# An antibody Fv against riboflavin synthase, mutation by mutation

The target was riboflavin synthase from Bacteroidota: MFTGIIESLGSVTNLKKDQDNLHISIKSNITNALKIDQSVAHNGVCLTVVNINNDEYTVTAIQETLDKTNLKNLQVGDIVNLERAMKLGDRLDGHIVQGM

The starting binder was an antibody Fv: VH: QVQLQQSGPRLVRPSQTLSLTCAISGDSASITSAVLSWIRQSPSRGLEWLGRTYYTDRWINDYAVSVKSRITVNPDTSRNQFTLQLNSVTPEDTALYYCARSEARGSATLFDYWGQGTLVTVSS VL: QSALTQPASVSGSPGQSITISCTGTSSDVGRLEFVSWYQQHPDKAPKVLLYDVNKRPSGVSSRFSGSKSGNTASLTISGLQAEDQADYHCSSFIKKPYAVFGGGTKLTVL

In silico complex, binder last:
């Protein structure tokens, strides 16, 4: 579940094709708070973290996702909006950005 | 929901520095969550993107080639605002100046919120 | 100089459809998949009409539509109304990270 609230920005540092999949590496200030298997929206598209290394993390977009979104048009250096996905039950603190 | 309010002097003498401020308010309006740009408009040049600043793991600036030797864009997180500094102005810098907030979409920008505009005249 | 070329002016009558073009070079223009269009009334800041070629933000009339063919993006306004009289700007980029605007098109509704 995503609110459309932009939490942070990231930059694309690497793109690697793997058959029908695209591995996307992102540098961001939220990387330290992420965990493997956590969902993060990238320009509104939810992708799961599969690797974390220092200030970079990697997600994988499958072919169906690439066909339905503009993620297939990403290039190294592109800026993406990041929002951490909220699971049911997580909506008290990290989901709502009020009064800012 | 997001509002951009510009301030700064409207008359600047040649060779001086043009300085404008853009304050951002509203829900989810933190300057660390958006790409922040300055754009100007004149009859002879139309809309002209000048530069941007944004935060990932540090503040990053990108400037248009035409002004990169004279421009600085500075964020101020404590006041949730950002400034334009343009040095050594000439009458050719006379224009209507806008700040804008961009939803990040790769390197392309969607300027989804604009300030009200500030007409800056460079004249003796 | 702008790498995006628009006609300086277009005109149409109420109820007609008109199209405004935005043309760039393939080697220097950024990714036309991200072309945006802005409407600007006199003494007002630009307002986004379309992004990503053909997507409309909430609140923008379905009379505004967009398309792309080769190095030309197009804005089509159907069912022209007097309120559509304004300047229209396309935007994309020349090489990362530089944004660029077309020269603008003045639409007159006769």
């Amino acid at each position: 579940m995503f609110t459309g609230i932009i939490e942070s920005l990231g930059s694309v540092t690497n793109l690697k094709k793997d058959q029908d999949n695209l591995h996307i590496s992102i540098k961001s200030n939220i990387t330290n708070a992420l965990k493997i298997d956590q969902s993060v929206a990238h320009n509104g598209v939810c992708l799961t973290v599969v690797n974390i290394n220092n200030d970079e993390y990697t997600v994988t977009a499958i072919q169906e996702t690439l066909d339905k979104t503009n993620l297939k048009n990403l290039q190294v250096g592109d800026i993406v909006n990041l929002e951490r996905a909220m699971k049911l039950g997580d909506r008290l603190d990290g989901h709502i950005v009020q009064g800012m | 929901q997001v509002q951009l309010q510009q301030s700064g002097p409207r008359l600047v003498r040649p060779s001086q520095t043009l300085s404008l401020t853009c304050a951002i308010s509203g829900d989810s309006a933190s300057i660390t969550s958006a790409v922040l740009s300055w754009i100007r408009q004149s009859p002879s040049r139309g809309l002209e993107w000048l530069g941007r600043t944004y935060y990932t793991d540090r503040w990053i600036n990108d400037y248009a080639v035409s002004v990169k030797s004279r421009i600085t864009v500075n964020p101020d997180t404590s006041r949730n605002q950002f400034t334009l500094q343009l040095n050594s102005v000439t009458p050719e810098d006379t224009a209507l100046y806008y700040c804008a907030r961009s939803e990040a979409r790769g390197s392309a920008t969607l300027f989804d919120y604009w300030g009200q505009g500030t007409l800056v005249t460079v004249s003796s | 100089q702008s790498a995006l070329t628009q006609p300086a002016s277009v005109s149409g009558s109420p109820g007609q459809s008109i199209t405004i073009s935005c043309t760039g070079t393939s080697s220097d223009v950024g990714r036309l998949e991200f072309v945006s269009w802005y409407q600007q009334h006199p003494d007002k800041a630009p307002k986004v009409l379309l992004y990503d070629v053909n997507k409309r933000p909430s609140g923008v009339s379905s009379r505004f539509s967009g398309s792309k063919s080769g190095n030309t993006a197009s804005l089509t306004i159907s069912g022209l109304q007097a309120e559509d009289q304004a300047d229209y700007h396309c935007s994309s980029f020349i090489k990362k990270p530089y944004a660029v605007f077309g020269g603008g098109t003045k639409l007159t509704v006769l």

Binder residues are marked heavy or light, and numbering runs sequentially along each chain shown rather than by an antibody scheme. All structures and effects on binding were computed, not measured.

The site centred on target strands carrying L9, I79 and N81. Heavy V35, Y54 and A104 gathered around the hydrophobic target I79, while the CDR-H3 backbone made hydrogen bonds along that strand. On one side, CDR-H2 reached target G10, K27 and N29. On the other, the light chain met a polar patch formed by target N70, N73, Q75 and D78.

## The central strands and their flanks

The first variant combined heavy G106I with light F34W, and computed binding fell sharply. Heavy G106 had made a backbone-to-backbone hydrogen bond with target I79, and light F34 had rested against target N70 and N73. The variant could not be placed reliably on the target, so its new contacts were unknown. Both mutations added bulk, but their effects could not be separated.

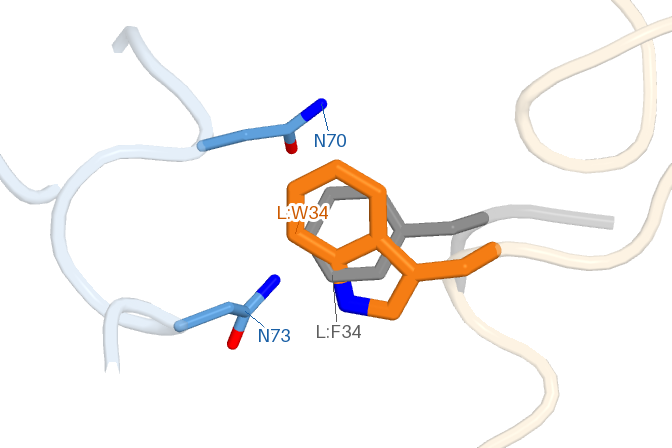
Light F34W is shown by target N70 and N73, with the old side chain gray, the new one orange and target residues blue. Throughout, dashed lines are the polar contacts of just the one model drawn; the text counts only contacts that most of the models share.

Heavy T56H also sent computed binding far down. The threonine had lain against target L9 and G10, its backbone bonded to that of target N29. No dependable arrangement emerged for histidine, whose ring may have been too large for a spot so near the target's backbone.

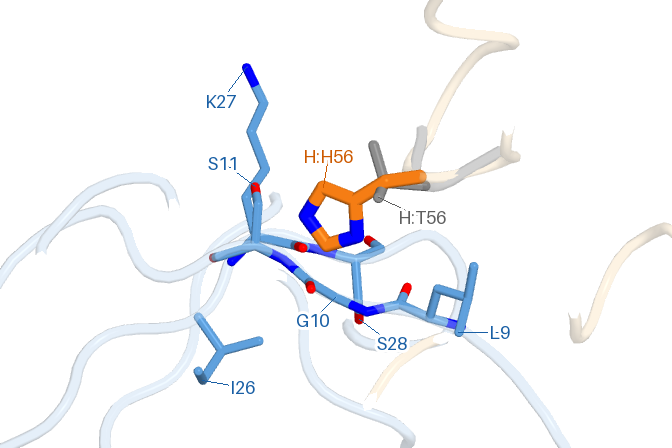
Heavy T56H is overlaid on the earlier pose, near target L9, G10 and K27.

With heavy S33D, computed binding dropped steeply. The serine had only grazed target E7 and L9, and the aspartate's position was uncertain. Repulsion from target E7 was one possibility, though the CDR-H1 loop may simply have needed a small residue here.

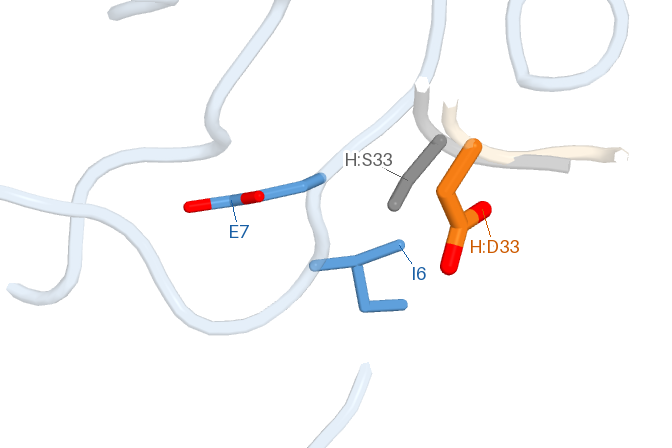
Heavy S33D is shown beside target I6 and E7.

Heavy G106N raised computed binding. The glycine's backbone hydrogen bond to target I79 gave way to a backbone hydrogen bond with target N81, further along the strand. This suggested that CDR-H3 had settled differently, with no clear binding role for the new amide side chain. Glycine was evidently not essential here. This variant replaced the starting design as the running best, and heavy N106 was carried forward.

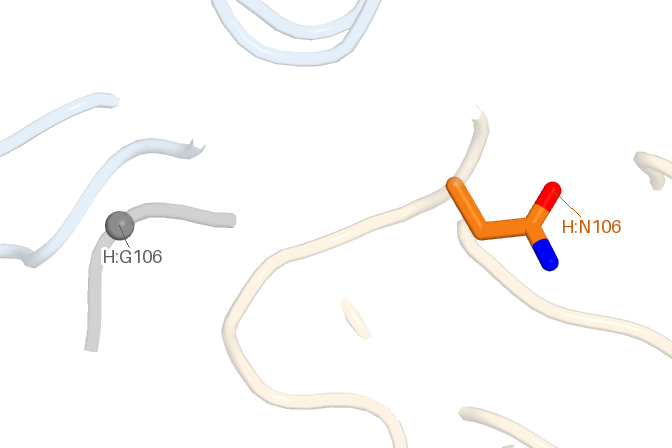
Heavy G106N is shown with the old binder overlaid on the new pose and no target residue near enough to draw.

## Around target L9 and E7

Heavy V35Y lowered computed binding greatly. In the running best, the valine touched target L9 and I79, a natural match among aliphatic side chains. The tyrosine variant gave no trustworthy complex, perhaps because its long ring could not fit the same space.

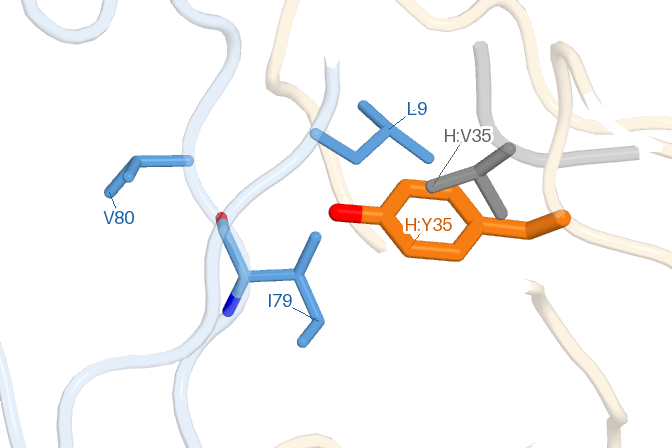
Heavy V35Y is shown with target L9, I79 and V80.

Heavy S33N likewise brought a large fall in computed binding. In the running best, the serine lay against target E7 and hydrogen-bonded to its backbone; the asparagine's contacts could not be established. Since a neutral amide fared poorly, as aspartate had, charge alone was an unlikely explanation. Serine's short reach and hydroxyl probably mattered.

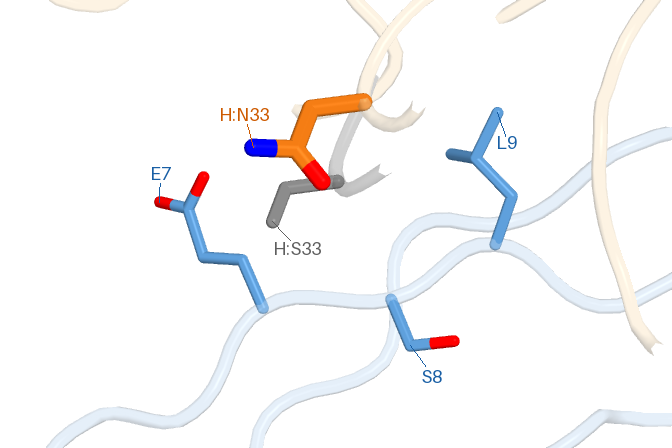
Heavy S33N is shown next to target E7, S8 and L9.

## CDR-H3 and CDR-L1

Pairing heavy R105Y with light R31D drove computed binding far down. Heavy R105 had held no consistent target contact, whereas light R31 had hydrogen-bonded to target Q75 and formed a salt bridge with target D78. The new complex was unresolved. Turning that salt bridge into a pair of like charges was a plausible cause, but neither mutation was tried alone.

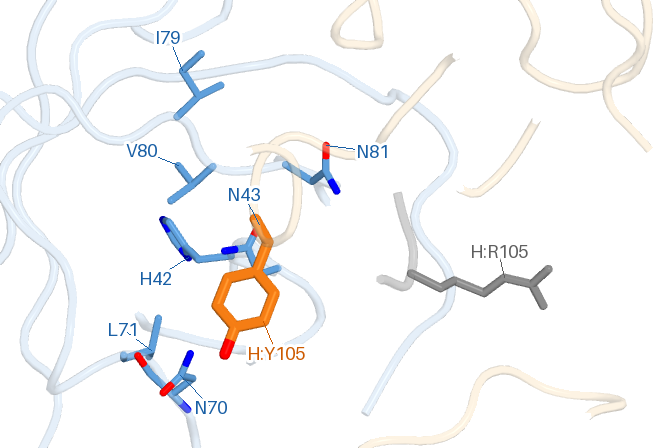
Heavy R105Y is overlaid on the earlier pose, among target N43, N70, I79 and N81.

After heavy A108F, computed binding was much lower. The alanine had nestled against target I79 and V80, and no reliable placement was found with phenylalanine. A hydrophobic patch does not always reward a larger hydrophobic residue, and here a methyl group may already have filled the available room.

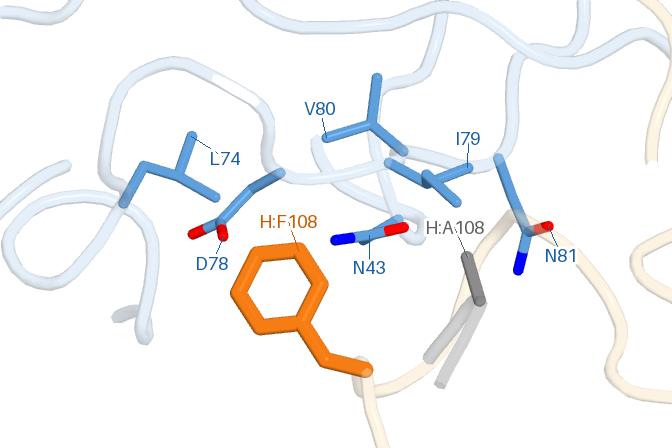
Heavy A108F is overlaid on the earlier pose, near target L74, I79 and V80.

Light F34G cut computed binding severely. The aromatic ring had covered target N70 and N73, and without it the binder's position became uncertain. Flat rings can pack well against amide side chains. Glycine offered no comparable surface and may also have loosened CDR-L1.

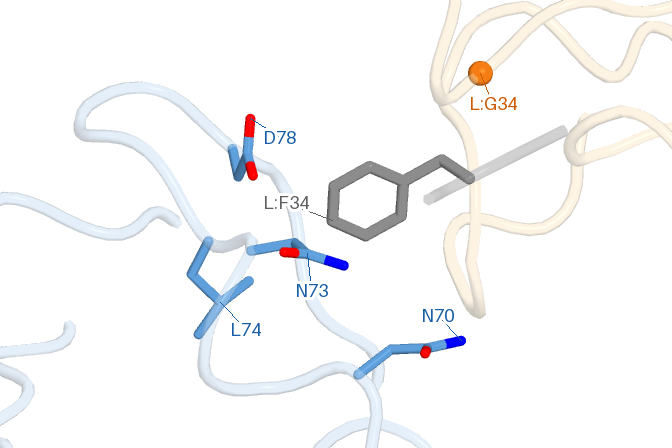
Light F34G is shown with target N70, N73, L74 and D78.

## The charged residues K27, E7 and E83 of the target

Heavy D57Q produced a steep decline in computed binding. The aspartate had formed a salt bridge with target K27 while sitting close to the like-charged target D55. Neutral glutamine would have removed both the attraction and the repulsion. Its contacts could not be modelled with confidence, but the outcome suggested that the salt bridge was worth the unfavorable neighbor.

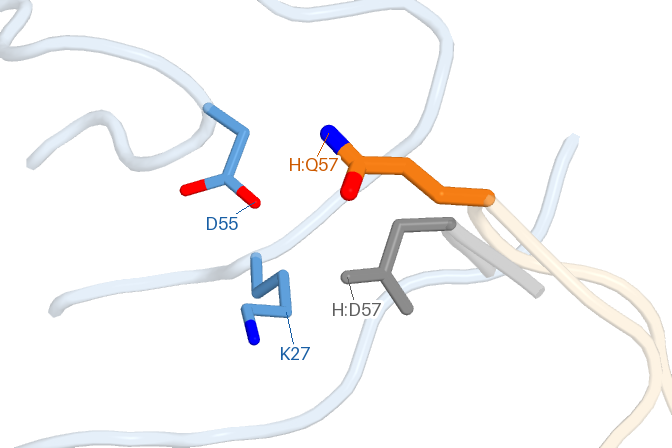
Heavy D57Q is overlaid on the earlier pose, beside target K27 and D55.

With heavy S28D, computed binding again went far down. The serine had only brushed target E7, and the variant had no well-defined position on the target. So slight a contact explained little, although adding a carboxylate near a glutamate could have introduced repulsion.

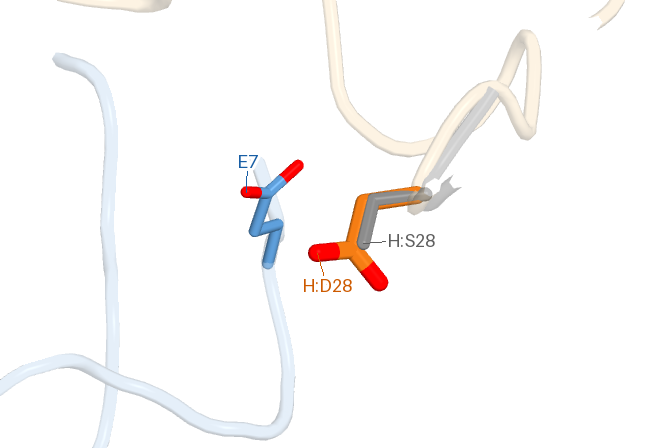
Heavy S28D is overlaid on the earlier pose, near target E7.

Heavy A104R/N106L reduced computed binding by a wide margin. In the running best, heavy A104 lay against target E7 and E83, and heavy N106 made its backbone hydrogen bond with target N81. Neither replacement could be located reliably. Either might have disturbed the way CDR-H3 lay along the strand.

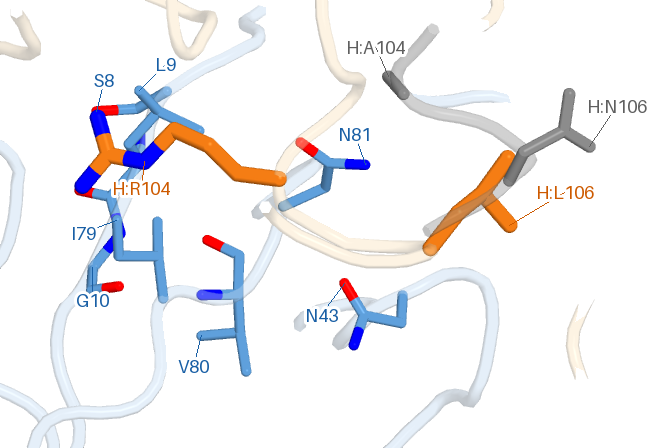
Heavy A104R/N106L is overlaid on the earlier pose, near target L9, N43, I79 and N81.

## Packing surfaces on the strands and helix

Heavy V35I took computed binding sharply down. Isoleucine added just one carbon to the valine that had touched target L9 and I79, yet no convincing complex emerged. Together with the tyrosine result, this pointed to a tight limit on size or shape, even for a conservative substitution.

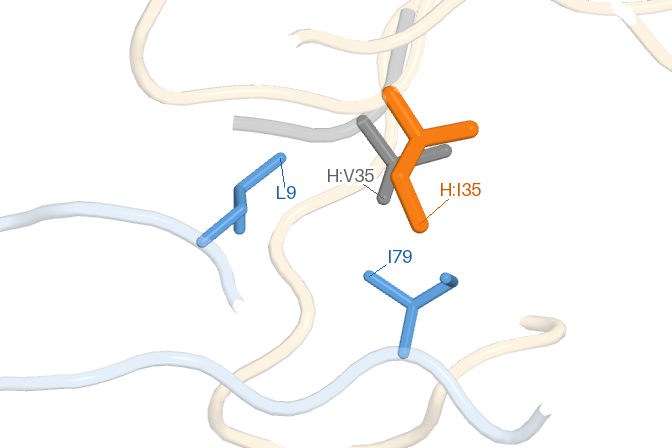
Heavy V35I is shown with target L9 and I79.

Light E33T/F34H caused a large loss of computed binding. Light E33 had made a backbone hydrogen bond with target N70 and touched target N73, while light F34 lay against both. The new contacts were uncertain. Histidine's smaller, more polar ring may have been a poor substitute for phenylalanine, but losing the glutamate could also have contributed.

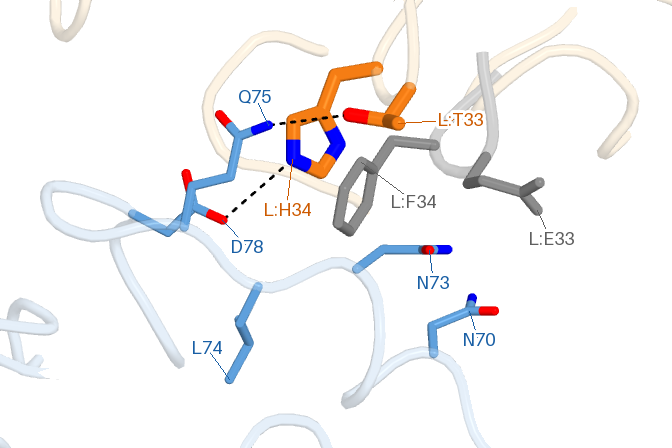
Light E33T/F34H is shown near target N70, N73, Q75 and D78.

Heavy A104R on its own pushed computed binding far down, so it did not need heavy N106L to do harm. The alanine's neighbors, target E7 and E83, were both acidic, yet the arginine variant found no dependable fit. Complementary charge helps only when the side chain has room to reach its partner, and arginine was probably too bulky here.

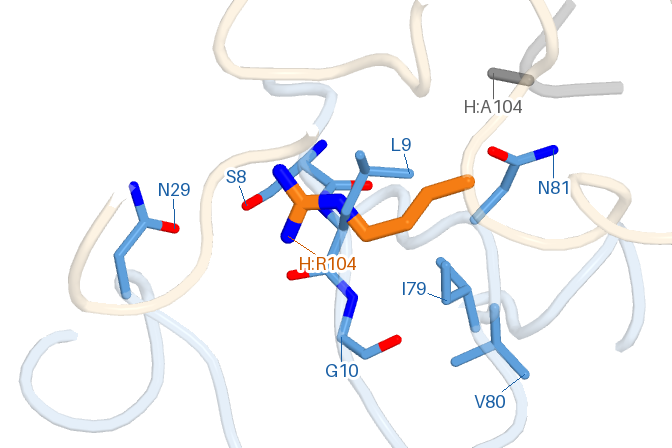
Heavy A104R is overlaid on the earlier pose, near target L9, G10, I79 and N81.

## CDR-H2 and CDR-H3 across the strands

Heavy T56V/E103G sent computed binding far up and became the running best. Heavy V56 kept the threonine's packing against target L9 and G10 and added target K27, although the backbone hydrogen bond to target N29 disappeared. Unlike histidine, valine is close to threonine in shape, and its nonpolar surface may have suited the leucine and the lysine's carbon chain.

Heavy E103 had made a backbone hydrogen bond with target N81 but had also placed a negative charge near target E7. The glycine made no consistent target contact. Elsewhere, heavy R105 gained a salt bridge with target E83, and heavy R52 lost its contact with target I79. Relieving the repulsion may have let CDR-H3 settle more favorably, but the gain could not be assigned to either mutation alone.

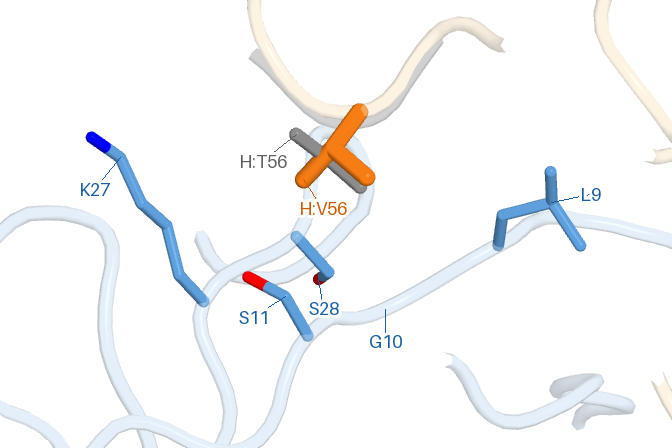
Heavy T56V is shown with target L9, G10, S11, K27 and S28.

## The whole interface

The best design overall carried heavy T56V/E103G/G106N: VH: QVQLQQSGPRLVRPSQTLSLTCAISGDSASITSAVLSWIRQSPSRGLEWLGRTYYVDRWINDYAVSVKSRITVNPDTSRNQFTLQLNSVTPEDTALYYCARSGARNSATLFDYWGQGTLVTVSS VL: QSALTQPASVSGSPGQSITISCTGTSSDVGRLEFVSWYQQHPDKAPKVLLYDVNKRPSGVSSRFSGSKSGNTASLTISGLQAEDQADYHCSSFIKKPYAVFGGGTKLTVL

Its computed binding was far above that of the start, although its interface was predicted with only moderate confidence. Heavy N106 was no longer among the main contacts, and the backbone hydrogen bonds with target N81 came from heavy A104 and R105.

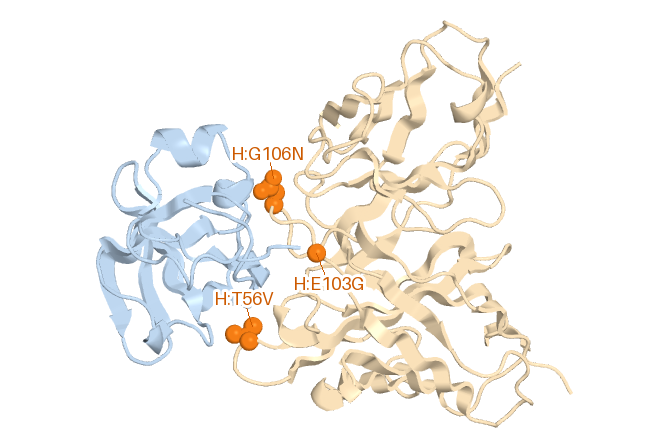
The final complex is shown with the target pale blue, the binder pale orange and side chains that differ from the start as orange spheres.

The predictions favored compact side chains over the target's strands: valine at heavy 56 against target L9 and G10, alanine at heavy 108 against target I79 and V80, and alanine at heavy 104 beside target N81. They also favored keeping heavy S33 and V35. Aromatic packing came from rings already present, with heavy Y54 on target I79, heavy Y55 on target N29 and light F34 on target N70 and N73.

Around this core, the favored design paired heavy D57 with target K27, heavy R105 with target E83 and light K96 with target D78, while light E33 and D52 hydrogen-bonded to target N70. The predictions argued against extra bulk at heavy 33, 35, 56, 104 and 108, against removing the light F34 ring or the heavy D57 charge, and, more tentatively, against acidic side chains near target E7.